# Reshaping a minibinder against precorrin-2 dehydrogenase

The target is precorrin-2 dehydrogenase from Bacillaceae.

Target sequence: MNSPYPIHLNLYGKKVSIIGGGAIAERKVKQLLDTGAIIEIISPDLTVTLHETLKGNENIFWKKKRFTSEDLVDAFLIIAATNDRETNQLVGKLKNNYQLANIADDPSASNFIVPSIVKRGKLTFSVSTSGASPTLSSKISRQLEEVYDQRYEDYLEFLDSCRKFVLANVTDKVKKKQLLSAIVNHTYLDSNKREADFIVLYNNVMSTQIE

Starting binder sequence: MRKRSHDVEFFDKALKEEFEYNLENGSEKIKKRTRKLLKIYEKYRKMYENDEISDDEYMRILFRLYALADKR

All structures and outcomes here come from computation, and none has been measured in an experiment.

## F63V

Problem: True or false: F63V strengthens predicted binding to the target.

Solution: False; predicted binding gets weaker. Phe63, on the binder's third helix, rests against the target's Phe165, Phe198, Ile199 and Tyr202, with a backbone hydrogen bond to Asn203. With valine, the binder cannot be placed reliably. The smaller side chain probably underfills this hydrophobic patch, and the starting design remains the current lead.

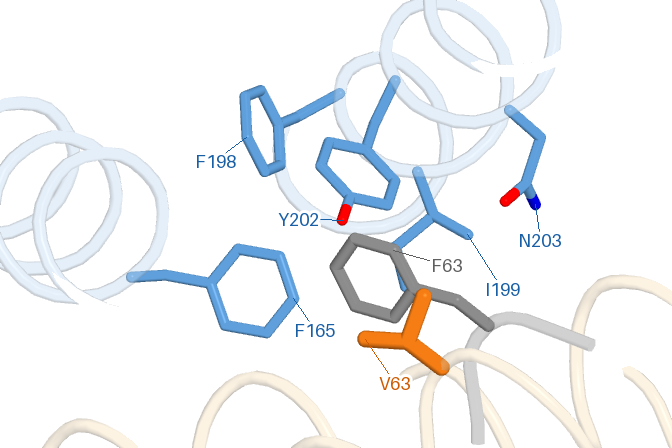
F63V beside the target's Phe165, Phe198, Ile199, Tyr202 and Asn203, with the old side chain gray, the new one orange and target residues blue. Here and below, any dashes link polar atoms that lie close in one sampled model; the discussion ignores those that don't recur across predictions.

## I30V/M59R

Problem: Does I30V/M59R sacrifice predicted binding strength?

Solution: Yes, predicted strength is sacrificed. The binder's Ile30, on helix 2, has no lasting target contact, while its Met59, on helix 3, lies against the target's Phe165. The variant has no dependable docking arrangement. A charge may suit that ring poorly, but the swaps cannot be judged separately. Neither is kept.

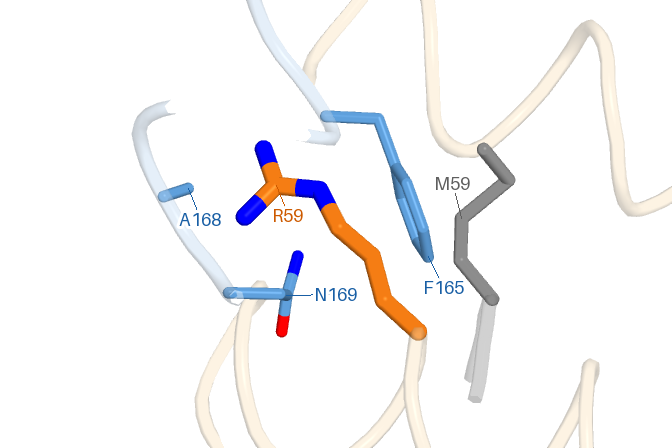
M59R with the target's Phe165, Ala168 and Asn169.

## D56N

Problem: Gain, loss or no change in predicted binding from D56N?

Solution: A large predicted gain. Asp56, on binder helix 3, only grazes the target's Phe165, Ala168 and Asn169, whereas asparagine hydrogen-bonds to Asn169. An amide can donate as well as accept hydrogen bonds and carries no charge, which likely suits this neutral patch. This variant becomes the current lead.

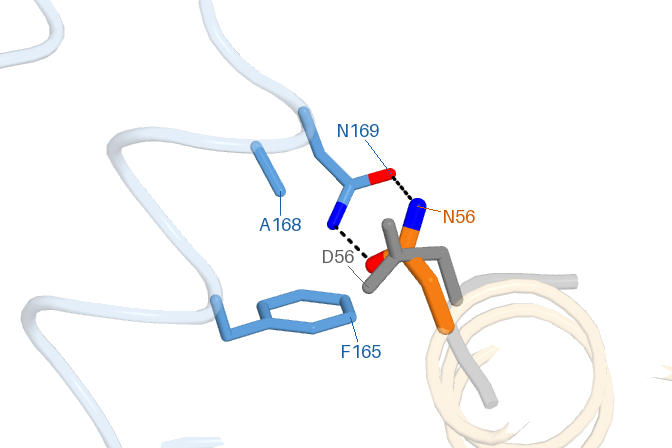
D56N with the target's Phe165, Ala168 and Asn169.

## A14T

Problem: How would you characterise the impact of A14T on the modelled bound state?

Solution: The modelled bound state is strongly destabilised. Ala14, on binder helix 1, nestles against the target's Glu195 and Ala196. With threonine, no convincing complex emerges. The site probably has little spare room, and threonine is also a poorer helix former. Alanine stays.

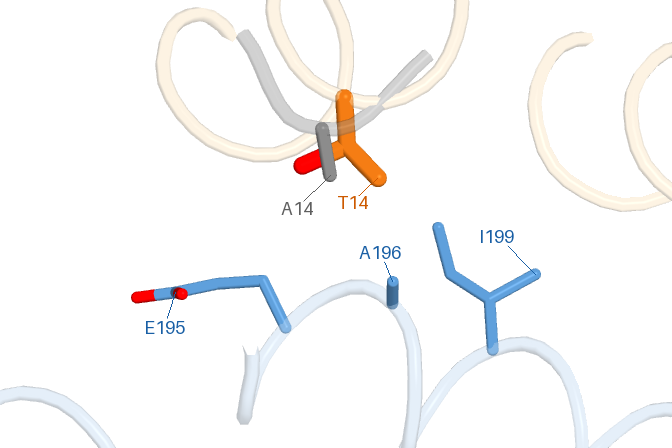
A14T with the target's Glu195, Ala196 and Ile199.

## F63V alongside Asn56

Problem: True or false: F63V strengthens predicted binding when the binder carries Asn56.

Solution: False; predicted binding again gets weaker. Val63 keeps the backbone hydrogen bond to the target's Asn203 and still meets Phe165, Ile199 and Tyr202, but it no longer reaches Phe198. The binder's Phe10 picks up the target's Phe158 and Ser161, and the binder's Phe11 trades target Glu195 for Phe165. These shifts apparently cannot replace the ring, so Phe63 stays.

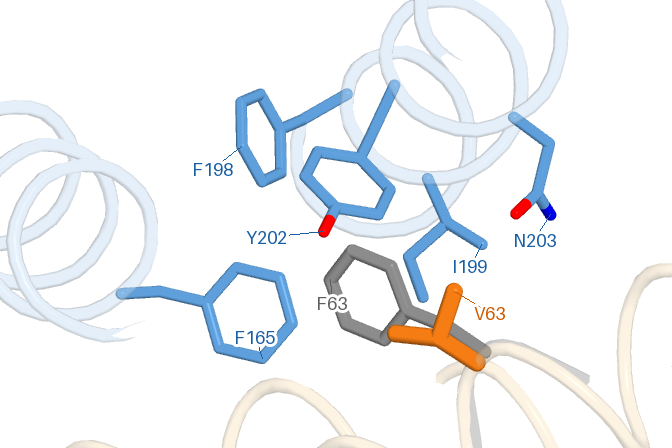
F63V with the target's Phe165, Phe198, Ile199, Tyr202 and Asn203.

## H6K

Problem: Does H6K sacrifice predicted binding strength?

Solution: No, predicted strength is preserved. Neither histidine nor lysine at this position on binder helix 1 holds a steady contact with the target, which probably explains the indifference. The current lead keeps His6.

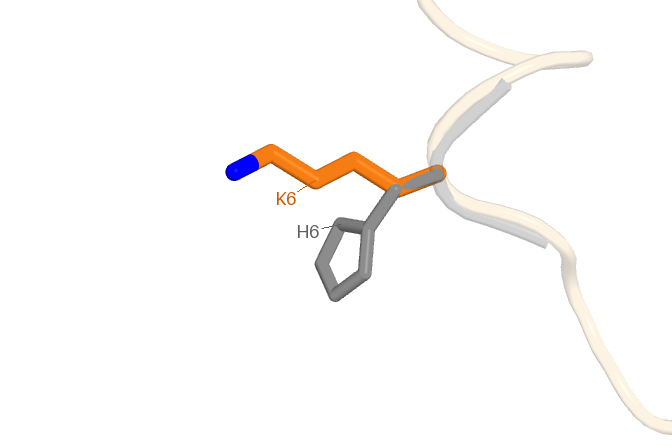
H6K, with no target residue near enough to be drawn.

## M59Q

Problem: Gain, loss or no change in predicted binding from M59Q?

Solution: A predicted loss. Glutamine still lies against the target's Phe165, and the binder's Asp7 even gains a salt bridge to the target's Lys164, so the contacts alone do not explain the drop. A polar amide may simply be a poorer partner for the ring than methionine's nonpolar chain. The swap is dropped.

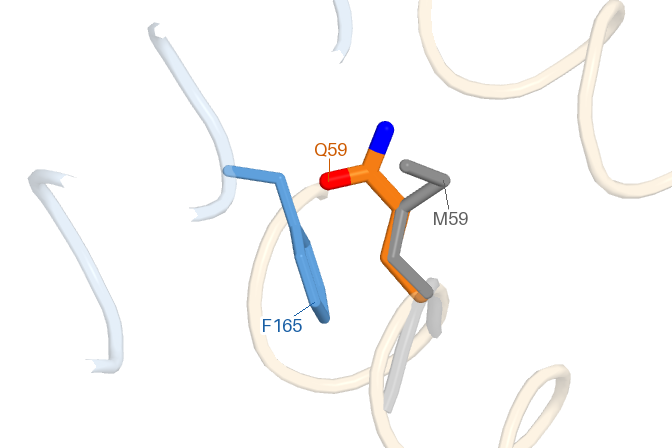
M59Q with the target's Phe165.

## F10M

Problem: How would you characterise the impact of F10M on the modelled bound state?

Solution: The modelled bound state is stabilised. Phe10, on binder helix 1, leans only on the target's Glu195. Methionine keeps that contact and adds the target's Phe158, plausibly because a flexible chain can settle where a rigid ring fits less well. Met10 joins Asn56 in the current lead.

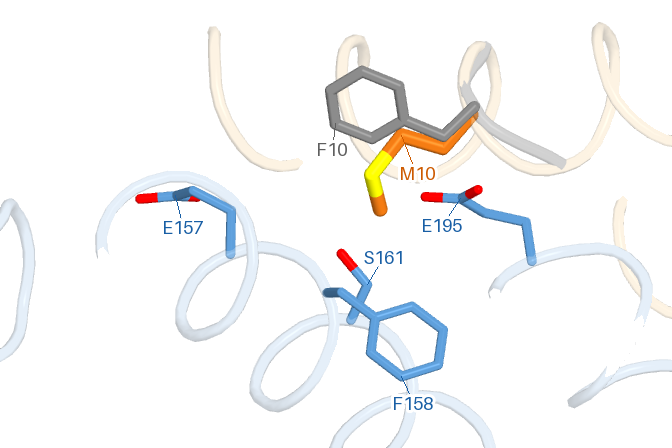
F10M with the target's Glu157, Phe158, Ser161 and Glu195.

## M59L

Problem: True or false: M59L strengthens predicted binding to the target.

Solution: False; predicted binding is essentially unchanged. Leucine takes over the contact with the target's Phe165, and the binder's Met10 also meets the target's Ser161. One medium-sized aliphatic side chain seems to serve about as well as another here. The current lead retains Met59.

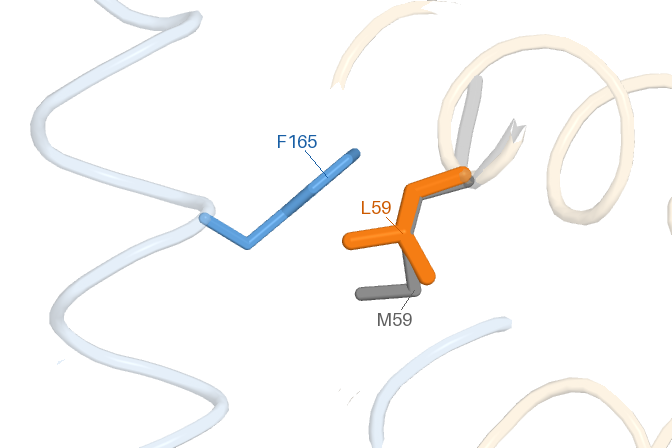
M59L with the target's Phe165.

## A14M/F63M

Problem: Does A14M/F63M sacrifice predicted binding strength?

Solution: Yes, a great deal of predicted strength is sacrificed. The variant enlarges the binder's Ala14, which sits against the target's Glu195 and Ala196, and removes the ring facing the hydrophobic patch around target Phe198. Its position on the target becomes uncertain. Crowding at one site, poor filling at the other, or both could be responsible. Neither swap is kept.

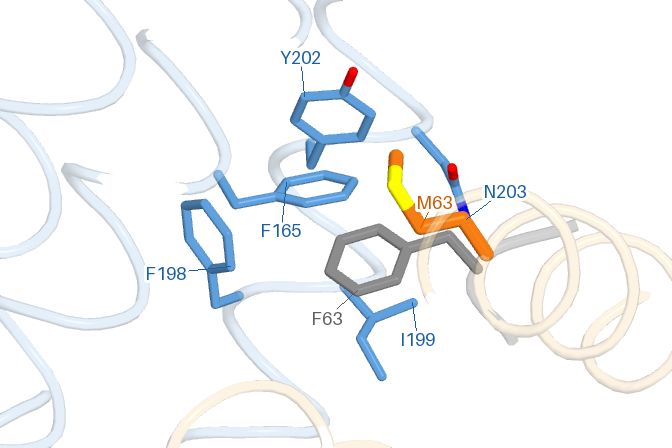
F63M, with the variant laid onto the earlier design's pose, beside the target's Phe165, Phe198, Ile199, Tyr202 and Asn203.

## H6K/M10R

Problem: Gain, loss or no change in predicted binding from H6K/M10R?

Solution: A predicted gain. Like methionine, the binder's Arg10 lies against the target's Phe158 and Glu195, and its charged tip adds salt bridges to Asp154 and Glu195. The binder's His6 only brushes the target's Glu157, and Lys6 makes no lasting contact. Since H6K alone made little difference earlier, arginine is the likelier source of the gain. Both swaps enter the current lead.

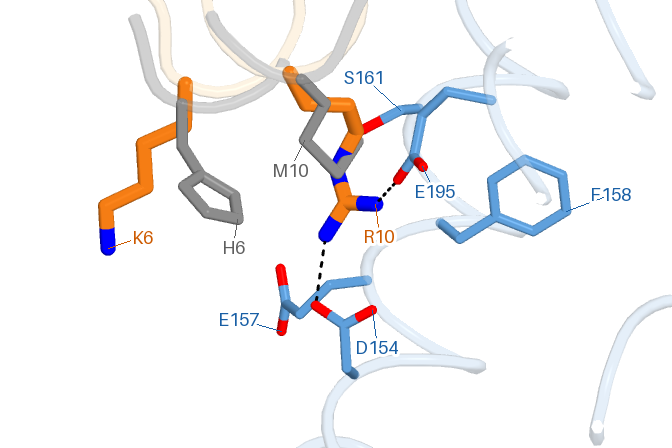
M10R and H6K with the target's Asp154, Glu157, Phe158, Ser161 and Glu195.

## F63T

Problem: How would you characterise the impact of F63T on the modelled bound state?

Solution: The modelled bound state is strongly destabilised. Like valine, threonine keeps the target's Phe165, Ile199 and Tyr202 and the backbone bond to Asn203, but loses Phe198. The binder's Arg60 also comes away from the target's Phe165. Threonine probably both underfills the patch and puts a hydroxyl in oily surroundings. Phe63 stays.

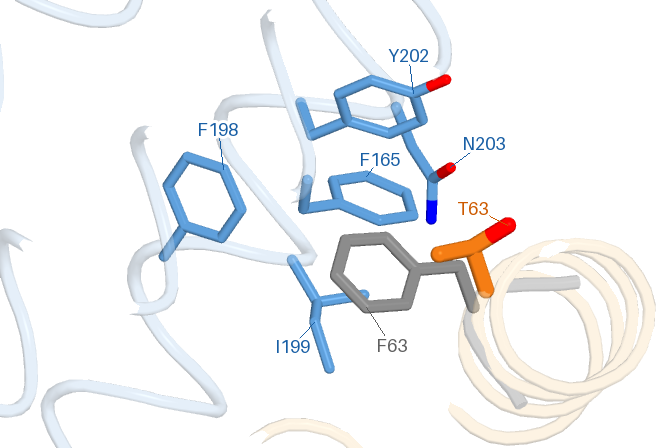
F63T with the target's Phe165, Phe198, Ile199, Tyr202 and Asn203.

## M59W

Problem: True or false: M59W strengthens predicted binding to the target.

Solution: False; predicted binding gets weaker. Tryptophan touches the target's Lys164 as well as Phe165, but the binder's Arg60 loses its contact with Phe165, and the binder's Asp7 ends up near the like-charged target Asp160. The bulky ring seems to disturb more than it adds, and the swap is dropped.

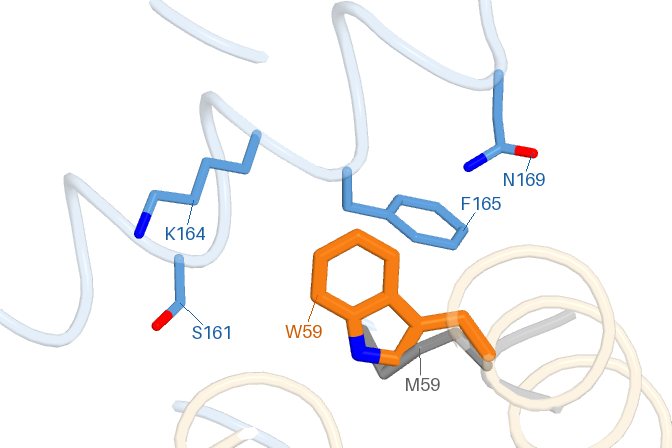
M59W with the target's Ser161, Lys164, Phe165 and Asn169.

## M59Y

Problem: Does M59Y sacrifice predicted binding strength?

Solution: Yes, predicted strength falls sharply. Tyrosine still meets the target's Phe165, but the binder's neighbouring Arg60 no longer rests against target Phe165 or Asn169. A rigid ring may again interfere with the local fit. Size alone cannot be the reason, since the larger tryptophan costs less. Met59 stays.

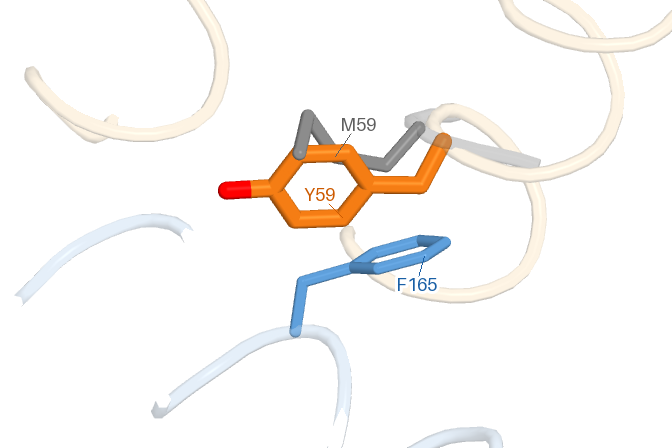
M59Y with the target's Phe165.

## R10F/N56D

Problem: Gain, loss or no change in predicted binding from R10F/N56D?

Solution: A large predicted loss. Both binder positions return to their starting residues. Phe10 keeps only its packing against the target's Glu195, giving up Phe158 and the salt bridges to Asp154 and Glu195. Asp56 loses the hydrogen bond to the target's Asn169.

Elsewhere, the binder's Asp7 parts from target Lys164 and its Arg60 from target Phe165, although its Tyr66 gains target Val200. Earlier variants suggest that both swaps contribute, in unknown shares. The current lead stands.

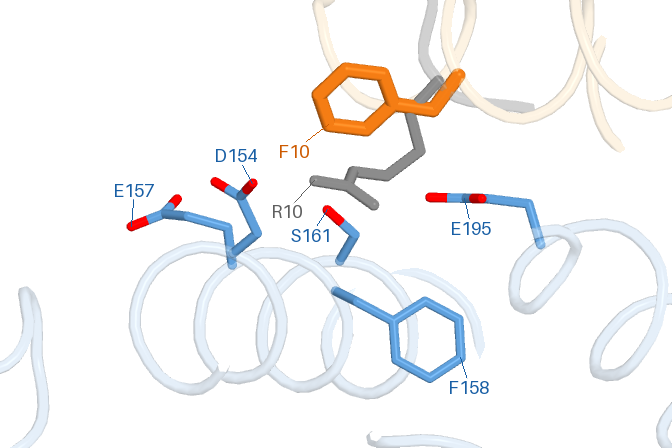
R10F with the target's Asp154, Glu157, Phe158, Ser161 and Glu195.

## M59D/F63M

Problem: How would you characterise the impact of M59D/F63M on the modelled bound state?

Solution: The modelled bound state is strongly destabilised. The binder's Asp59 still touches the target's Phe165, but now presents a charge to that ring. Its Met63 preserves the old contacts except for target Phe198. The binder's Ala14 also loses target Ala196, its Arg60 loses target Phe165, and its Asp7 approaches the like-charged target Asp160. Either swap could drive the decline, and neither is kept.

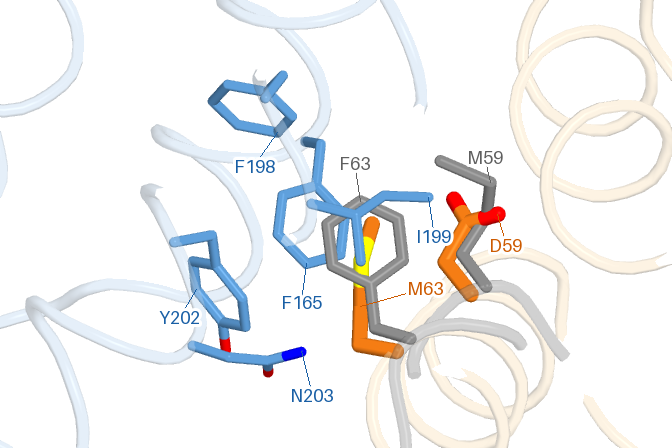
F63M and M59D with the target's Phe165, Phe198, Ile199, Tyr202 and Asn203.

## The design with H6K/F10R/D56N

The best design overall carries H6K/F10R/D56N. Its interface is modelled with confidence, and it is predicted to bind far better than the starting design.

Final binder sequence: MRKRSKDVERFDKALKEEFEYNLENGSEKIKKRTRKLLKIYEKYRKMYENDEISDNEYMRILFRLYALADKR

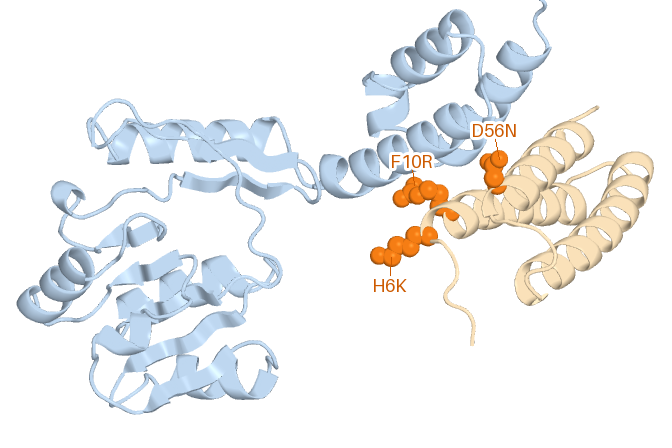
The whole final complex, with the target pale blue, the binder pale orange and the side chains that differ from the start as orange spheres.

## What this target wants from a binder

The predictions favor a hydrophobic centre with well-matched polar edges, supplied by binder helices 1 and 3. At the centre, they favor phenylalanine at binder position 63, the only residue tried there that is seen to reach the target's Phe198. Position 59 suits methionine or leucine against target Phe165, and position 14 suits a small alanine against target Glu195 and Ala196. The binder's Phe11 and Tyr66 also pack around target Ile199, though neither is varied.

At the edges, they favor arginine at binder position 10, pairing with the target's Asp154 and Glu195, and asparagine at position 56, hydrogen-bonding to target Asn169. The binder's Arg60 also bonds to Asn169, and its Asp7 engages target Ser161 and Lys164, both without being tested by a swap. Binder position 6 accepts histidine or lysine.

The predictions argue against shrinking the binder's Phe63, enlarging its Ala14, placing polar or aromatic side chains at position 59, or restoring the negative charge at position 56.